# Editing a nanobody against a C2 domain-containing protein

Target, a C2 domain-containing protein from Aculeata: MPFKKFRPKFSIYQVCITILEARYLPQNANPLVIVKVGNRKRRTVLREKTDNPIYNEYFVFDFTCSLDNLLNTRITIAVYLRTFVRLKFHGNTSFEVATVWEQPDRQYYHKWAVLTDPKDLTAGPKGYVKCNITVNVKDEKVKVHPEILDEDDIEGNLLLPIGGEKLPFRQRARYVFIVYRADGLPD

Starting nanobody, numbered sequentially along the chain: DVQLVESGGGSVQAGGSLRLSCAASGRISSFNSMAWFRQAPGKEREFVVAIEVELGVTSYADSVKGRFTISVDNAKDTVYLQMNSLKPEDTAVYYCAAIKTNEATDGLTPYWGLGTQVTVSS

Structure prediction before any mutation:
């Protein structure tokens, strides 16, 4: 008897990413965000002389593949700083599409991705990127966004949360910001 | 090695325009950035503009922002510098550069053109 050939079921998927803003970048930086999904790469505009850029940029990545191939696809959100003649890597976060697929409604909505340097993990957090990420299947109904009570609460809205645990850099940066605002004077 | 040959220099009155070209002997897509630098007599070579080749991200020196525009034609392996609203202070030899980066060492390796003279008279 001939061997039965098995074929993976292919479907049409979309990975949709919005880059809203970043915070706690170096002072007077010239940041942009590179979004990579698999081998496809997109970027935001460059913002100049800011440590808290606002982007509000939407990217769509279309895939025709098996679910297993989709779920093993990597998402990378990276911040680069423009200098003189180059873009210099600052920090990133990276995870598989499976991480998003496992979320309620296959989405992150107004969540903060922590930036780290994969070549120096002891450096801790190097900033945060607020983003939306959804994974859509062809002909799925429009998603409903969850209610977010305080979108500026980075600790409460981490994309990859570390339950109850506080990061040293994030904790120090948050403390300094609160003390500065509490005295009520502009710098 | 890549050879870079600039052209389009010359003399122009203040307020005028010039377009510089930089022809590369190899694929400019093999480099990380293309750039223009300039050097006035008795001064050090200074940055004018760069473009990161893969993503098209530009960086302009403040003194030329809004007046100069870099562009790339990958099919012709040619880089252009459109210079508008020229000032006497823009008088210099203009050099094209192709730049490779080494991310492991954070190093830059520039490959320089021969230069082309731009003279802006009052």
């Amino acid at each position: 008897m001939p061997f039965k050939k098995f074929r993976p079921k292919f479907s049409i998927y979309q990975v949709c990413i919005t880059i809203l803003e970043a915070r706690y970048l170096p002072q007077n930086a010239n940041p942009l965000v590179i979004v990579k999904v698999g081998n496809r790469k997109r970027r935001t505009v460059l913002r100049e002389k800011t440590d808290n850029p606002i982007y509000n940029e939407y990217f769509v990545f279309d895939f025709t593949c098996s679910l297993d191939n989709l779920l093993n696809t990597r998402i990378t959100i990276a911040v680069y700083l423009r200098t003189f003649v180059r873009l210099k890597f600052h920090g990133n976060t990276s995870f598989e599409v499976a991480t998003v697929w496992e979320q309620p409604d296959r989405q992150y909505y107004h969540k903060w991705a922590v930036l780290t340097d994969p070549k120096d993990l002891t450096a801790g957090p190097k900033g945060y990127v607020k983003c939306n990420i959804t994974v859509n299947v062809k002909d799925e109904k429009v998603k409903v966004h969850p209610e977010i009570l305080d979108e500026d609460d980075i600790e409460g809205n981490l994309l990859l949360p570390i339950g109850g645990e506080k990061l040293p850099f994030r904790q120090r940066a948050r403390y300094v910001f609160i003390v500065y605002r509490a005295d009520g004077l502009p710098d | 090695d890549v050879q870079l040959v600039e052209s389009g220099g010359g003399s122009v009155q203040a307020g005028g325009s010039l377009r510089l070209s930089c022809a590369a002997s190899g694929r400019i897509s093999s480099f990380n950035s293309m750039a223009w630098f300039r050097q006035a007599p008795g001064k050090e070579r200074e940055f004018v503009v760069a473009i990161e080749v893969e993503l098209g991200v530009t960086s302009y020196a403040d003194s030329v922002k809004g007046r100069f525009t870099i562009s790339v034609d990958n099919a012709k392996d040619t880089v252009y510098l459109q210079m508008n609203s020229l000032k006497p202070e823009d008088t210099a030899v203009y050099y094209c550069a192709a730049i490779k980066t080494n991310e492991a060492t954070d190093g830059l390796t520039p490959y320089w053109g021969l230069g082309t003279q731009v003279t802006v008279s009052s």

All structures and binding outcomes here are computed predictions, not measurements.

## Mutant 1: Ala104Glu

Problem: Is predicted binding weaker or stronger with Ala104Glu?

Solution: Neither. In the binder's CDR3 loop, neither alanine nor glutamate at this position keeps in contact with the target, so the added charge presumably has no partner. The starting design remains the running best.

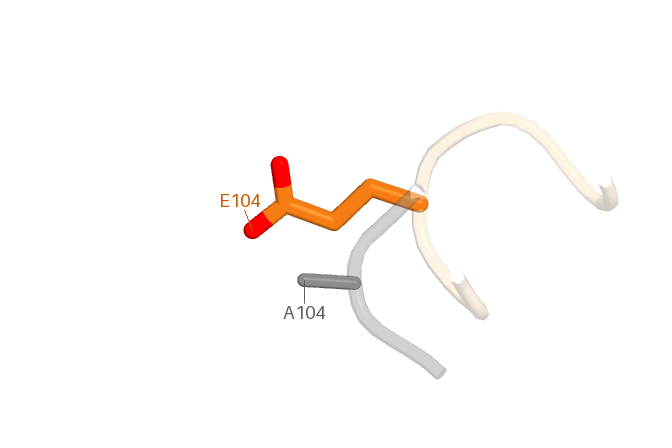
Ala104Glu, with the old side chain gray and the new one orange; target residues, blue when drawn, are too distant to appear. These views use one predicted model apiece and draw its polar contacts as dashes; a bond that most other predictions lack is treated as absent in the text.

## Mutant 2: Leu55Ile + Val57Asp

Problem: True or false: relative to the running best, Leu55Ile + Val57Asp is predicted to favor binding.

Solution: False; it is predicted to disfavor binding greatly. In CDR2, Leu55 rests against target Ile34 and Arg43, while Val57 meets target Leu32, Arg43 and Leu87. The mutant cannot be placed reliably on the target. Burying a charge among these nonpolar groups may be costly, as may moving the branch point at 55, but the two effects cannot be separated. Both edits are dropped.

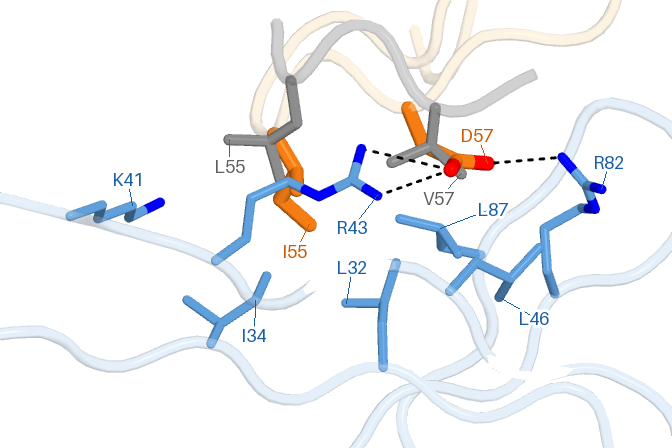
Leu55Ile + Val57Asp with target Leu32, Ile34, Arg43 and Leu87.

## Mutant 3: Glu54Asp + Asp106Gly

Problem: If we make Glu54Asp + Asp106Gly, do we lose predicted affinity?

Solution: Yes, predicted affinity falls. Glu54 in CDR2 forms a salt bridge with target Lys41, and Asp106 in CDR3 pairs with target Arg86 and Lys88. Shortening one acid and removing the other may weaken these attractions, though the mutant's position is too uncertain to confirm it. Neither edit is kept.

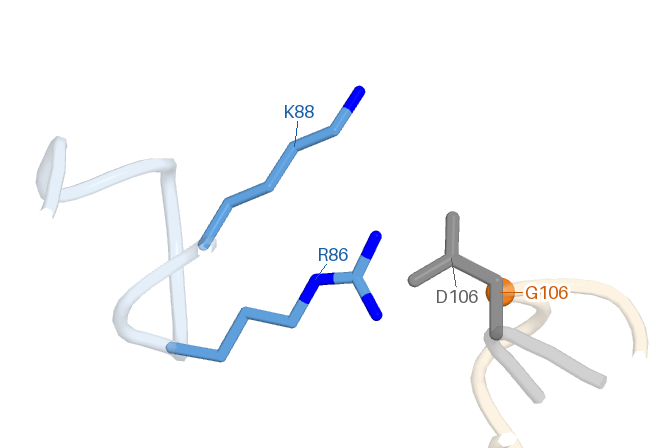
Asp106Gly with target Arg86 and Lys88.

## Mutant 4: Leu55Trp

Problem: True or false: Leu55Trp would boost the binder's predicted affinity.

Solution: True, predicted affinity rises sharply. Tryptophan preserves leucine's packing against target Ile34 and Arg43 and its backbone hydrogen bond to Arg43, and also reaches target Lys41, Arg42 and Leu87. The broad ring probably covers more of these strands, where the long stems of lysine and arginine offer nonpolar surface. This mutant becomes the running best.

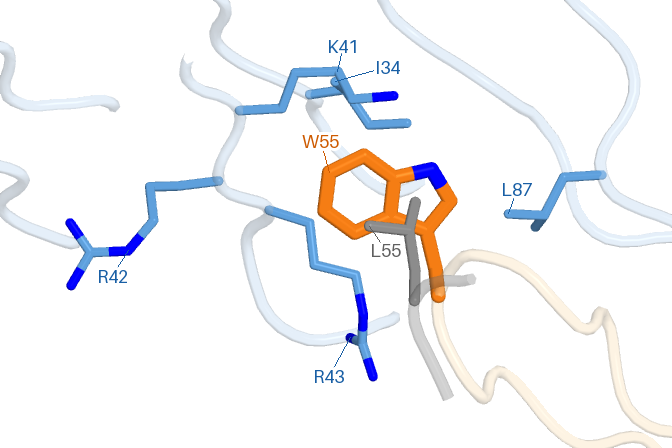
Leu55Trp with target Ile34, Lys41, Arg42, Arg43 and Leu87.

## Mutant 5: Trp55Phe + Leu108Gln

Problem: Is modelled binding better after Trp55Phe + Leu108Gln, or not?

Solution: No, it is modelled as far worse. Phenylalanine offers the target strands a smaller ring, while glutamine replaces a CDR3 leucine lying against target Arg86. Lost packing is a plausible cause, but no dependable complex emerges, and this pair alone cannot show which edit is responsible. Both are set aside.

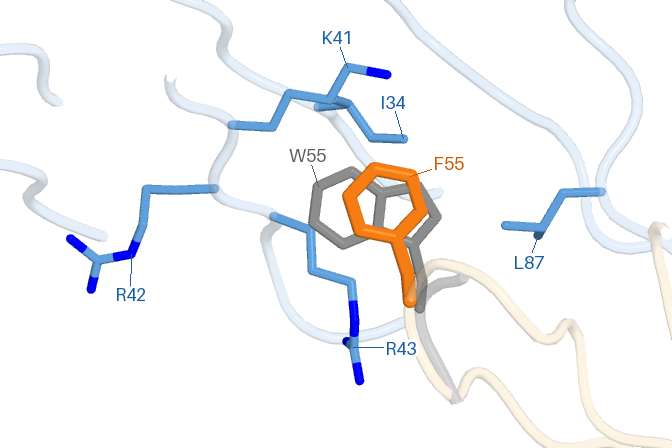
Trp55Phe with target Ile34, Lys41, Arg42, Arg43 and Leu87.

## Mutant 6: Glu52Tyr

Problem: In brief, what is the expected effect of Glu52Tyr on binding?

Solution: It is expected to diminish binding. Glu52 in CDR2 touches only target Leu87. Tyrosine adds packing against target Arg82, Val85 and Arg86, plus hydrogen bonds to the target backbone at Thr83 and Phe84. However, binder Trp55 loses touch with target Leu87, so the ring may disturb its neighbors' fit. More contacts need not make a better design, and Glu52 stays.

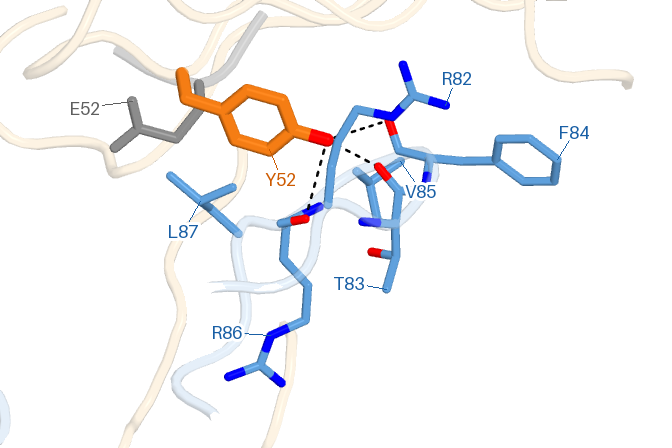
Glu52Tyr with target residues Arg82 through Leu87.

## Mutant 7: Ala50Leu + Leu108Lys

Problem: Is predicted binding weaker or stronger with Ala50Leu + Leu108Lys?

Solution: Much weaker, by prediction. Ala50 in CDR2 sits against target Val85, and binder Leu108 against target Arg86. Leucine may crowd the first site and lysine may repel the arginine, but without a trustworthy mutant structure both ideas remain guesses. The running best is unchanged.

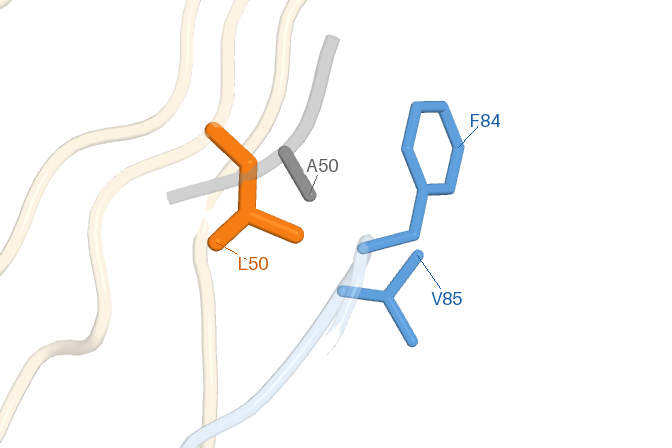
Ala50Leu with target Phe84 and Val85.

## Mutant 8: Asp106Ile

Problem: True or false: relative to the running best, Asp106Ile is predicted to favor binding.

Solution: False; predicted binding suffers badly. Binder Asp106 forms salt bridges with target Arg86 and Lys88, and its backbone hydrogen-bonds to Arg86. Isoleucine cannot pair with those charges, and the mutant finds no convincing placement. This lone edit suggests that a small acid suits the site much better than a branched hydrocarbon. Asp106 stays.

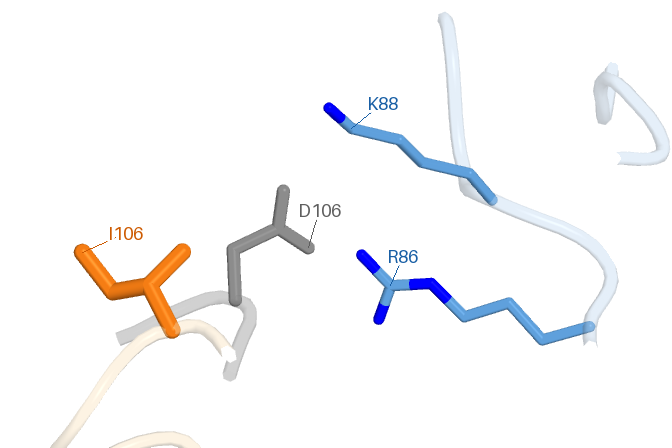
Asp106Ile, overlaid on the earlier pose, with target Arg86 and Lys88.

## Mutant 9: Ser33Tyr

Problem: If we make Ser33Tyr, do we lose predicted affinity?

Solution: Yes, predicted affinity falls steeply. Ser33 in CDR1 hydrogen-bonds to the backbone of target Val85. A bulky, rigid ring may not fit so near the target loop, although the mutant's contacts cannot be established. The edit is dropped.

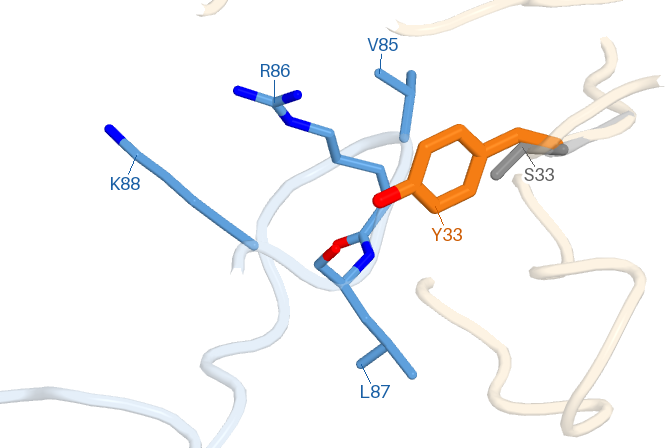
Ser33Tyr, overlaid on the earlier pose, with target Val85 through Lys88.

## Mutant 10: Ser33Glu + Thr101Val + Leu108Gln

Problem: True or false: Ser33Glu + Thr101Val + Leu108Gln would boost predicted affinity.

Solution: True, predicted affinity goes up. Binder Glu33 trades serine's hydrogen bond for a salt bridge with target Arg82, packing against Val85 and a hydrogen bond to the Leu87 backbone. In CDR3, Val101 leans on target Arg86 as threonine does, while Gln108 exchanges packing there for a hydrogen bond to the target's Val85 backbone.

Elsewhere, framework Phe37 now meets target Val85, and the backbones of binder Ala50 and Val57 replace that of Thr58 in bonding to target Arg82. Binder Trp55 loses target Leu87, and binder Asp106 loses its backbone bond to target Arg86.

The new charge pair may help, but no single edit can take the credit. All three enter the running best. Since Gln108 is tolerated here, Trp55Phe looks the likelier cause of mutant 5's decline.

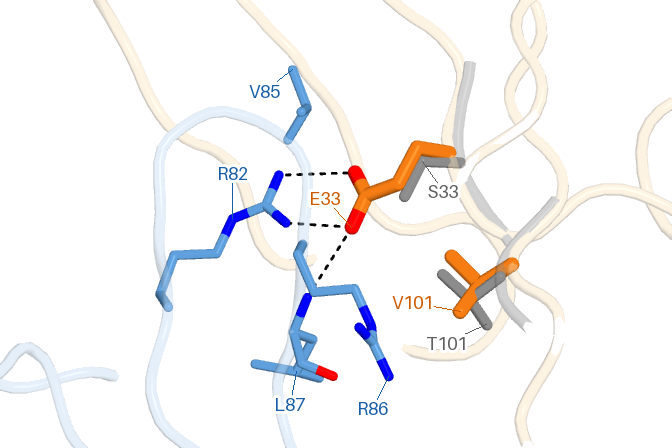
Ser33Glu + Thr101Val with target Arg82, Val85, Arg86 and Leu87.

## Mutant 11: Ala104Glu

Problem: Is modelled binding better after Ala104Glu in this new background, or not?

Solution: Not better; it is modelled as about the same. Once again, neither side chain has a lasting partner on the target. Ala104 stays.

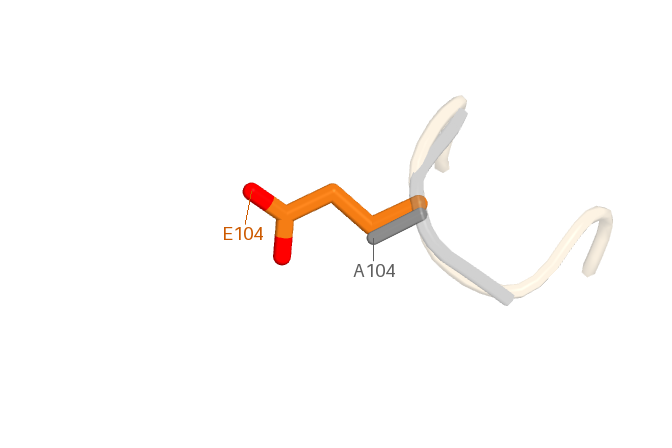
Ala104Glu, with no target residue near enough to draw.

## Mutant 12: Thr105Leu + Pro110Tyr

Problem: In brief, what is the expected effect of Thr105Leu + Pro110Tyr?

Solution: The pair is expected to enhance binding. Direct contacts explain little: position 105 makes no stable contact before or after, and Tyr110, replacing a proline that also makes none, only grazes target Val85.

The edits may instead reshape CDR3 or shift how the binder sits. Framework Asp62 gains a salt bridge with target Lys49, binder Gln108 moves its hydrogen bond from the target's Val85 backbone to Arg86, and binder Glu33 loses its bond to the target's Leu87 backbone. Both edits join the running best.

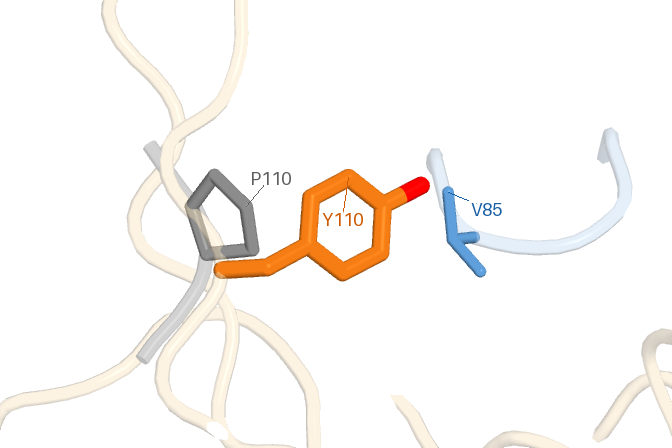
Pro110Tyr with target Val85.

## Mutant 13: Tyr110Arg

Problem: Is predicted binding weaker or stronger with Tyr110Arg?

Solution: Weaker, by prediction. Arginine, like tyrosine, only brushes target Val85. Binder Glu33 regains its bond to the target's Leu87 backbone, but binder Asp62 and Gln108 lose their links to target Lys49 and Arg86, respectively. The effect seems indirect, perhaps from adding positive charge near a basic loop. Tyr110 stays.

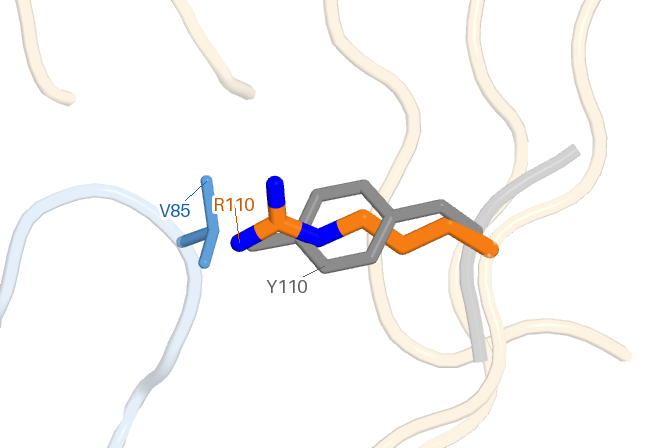
Tyr110Arg with target Val85.

## Mutant 14: Val57Trp

Problem: True or false: relative to the running best, Val57Trp is predicted to favor binding.

Solution: False; it is predicted to disfavor binding severely. Binder Val57 nestles among target Leu32, Arg43, Leu46 and Arg82, with a backbone hydrogen bond to Arg82. The mutant has no well-defined bound position. Tryptophan, so useful at 55, is probably too large here, and Val57 stays.

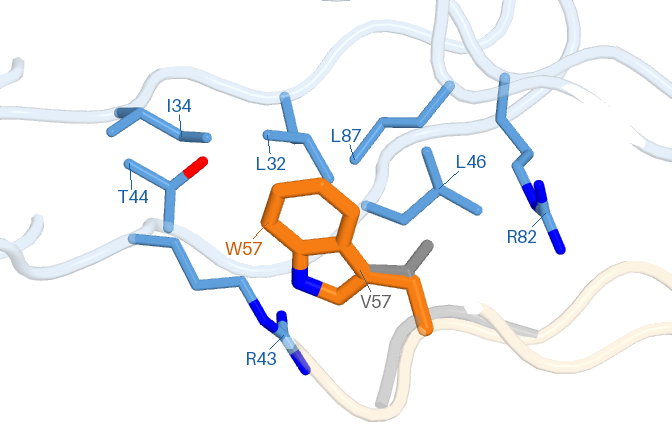
Val57Trp, overlaid on the earlier pose, with target Leu32, Arg43, Leu46 and Arg82.

## Mutant 15: Trp55Leu

Problem: If we make Trp55Leu, do we lose predicted affinity?

Solution: Yes, predicted affinity drops a long way. Restoring leucine removes the ring that spans target Ile34, Lys41, Arg42 and Arg43, and the complex becomes uncertain. That broad coverage apparently still matters after the intervening edits, so Trp55 stays.

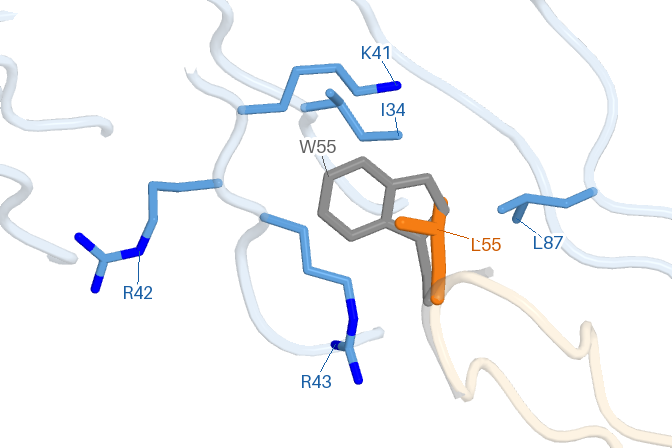
Trp55Leu, overlaid on the earlier pose, with target Ile34, Lys41, Arg42 and Arg43.

## Mutant 16: Thr58Asn + Asp106Gly

Problem: True or false: Thr58Asn + Asp106Gly would boost predicted affinity.

Solution: False; predicted affinity goes far down. Thr58 in CDR2 only skims target Leu46 and Arg82, whereas binder Asp106 forms a salt bridge with target Arg86. No reliable mutant complex is available. Losing the acid is the likelier cause, in line with mutants 3 and 8, though Thr58Asn may contribute. Neither edit is kept.

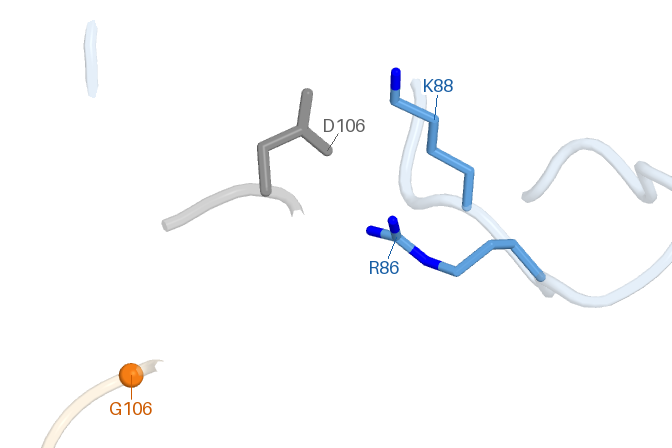
Asp106Gly, overlaid on the earlier pose, with target Arg86 and Lys88.

## What this target wants from a binder

The overall best is mutant 12, carrying Ser33Glu + Leu55Trp + Thr101Val + Thr105Leu + Leu108Gln + Pro110Tyr. Its interface is modelled with confidence, and its predicted binding is far better than the starting design's.

Final sequence: DVQLVESGGGSVQAGGSLRLSCAASGRISSFNEMAWFRQAPGKEREFVVAIEVEWGVTSYADSVKGRFTISVDNAKDTVYLQMNSLKPEDTAVYYCAAIKVNEALDGQTYYWGLGTQVTVSS

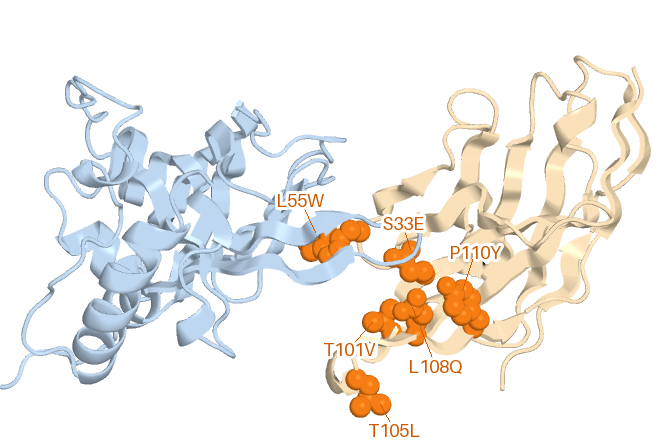
The final complex, with the target pale blue, the binder pale orange and the changed side chains as orange spheres.

The predictions favor a binder that covers the target's strands, surrounds its Phe84 and Val85, and meets its many basic residues with acids. The clearest preferences are a broad tryptophan at binder position 55 and an aspartate at 106, facing target Arg86. Binder Glu33, Glu54 and Asp62 pair with target Arg82, Lys41 and Lys49, while binder Phe37, Phe47, Ala50 and Ile99 give target Val85 a nonpolar setting. A compact valine appears to suit position 57. Glu33, Val101, Leu105 and Gln108 are supported only in combination, and tyrosine is preferred to arginine at 110.

The predictions disfavor tyrosine at 33 or 52, tryptophan at 57, a smaller residue at 55 and loss of the acid at 106. Paired edits also cast doubt on Asp57, Leu50 and Lys108. An extra acid with no partner, as at 104, brings no expected gain.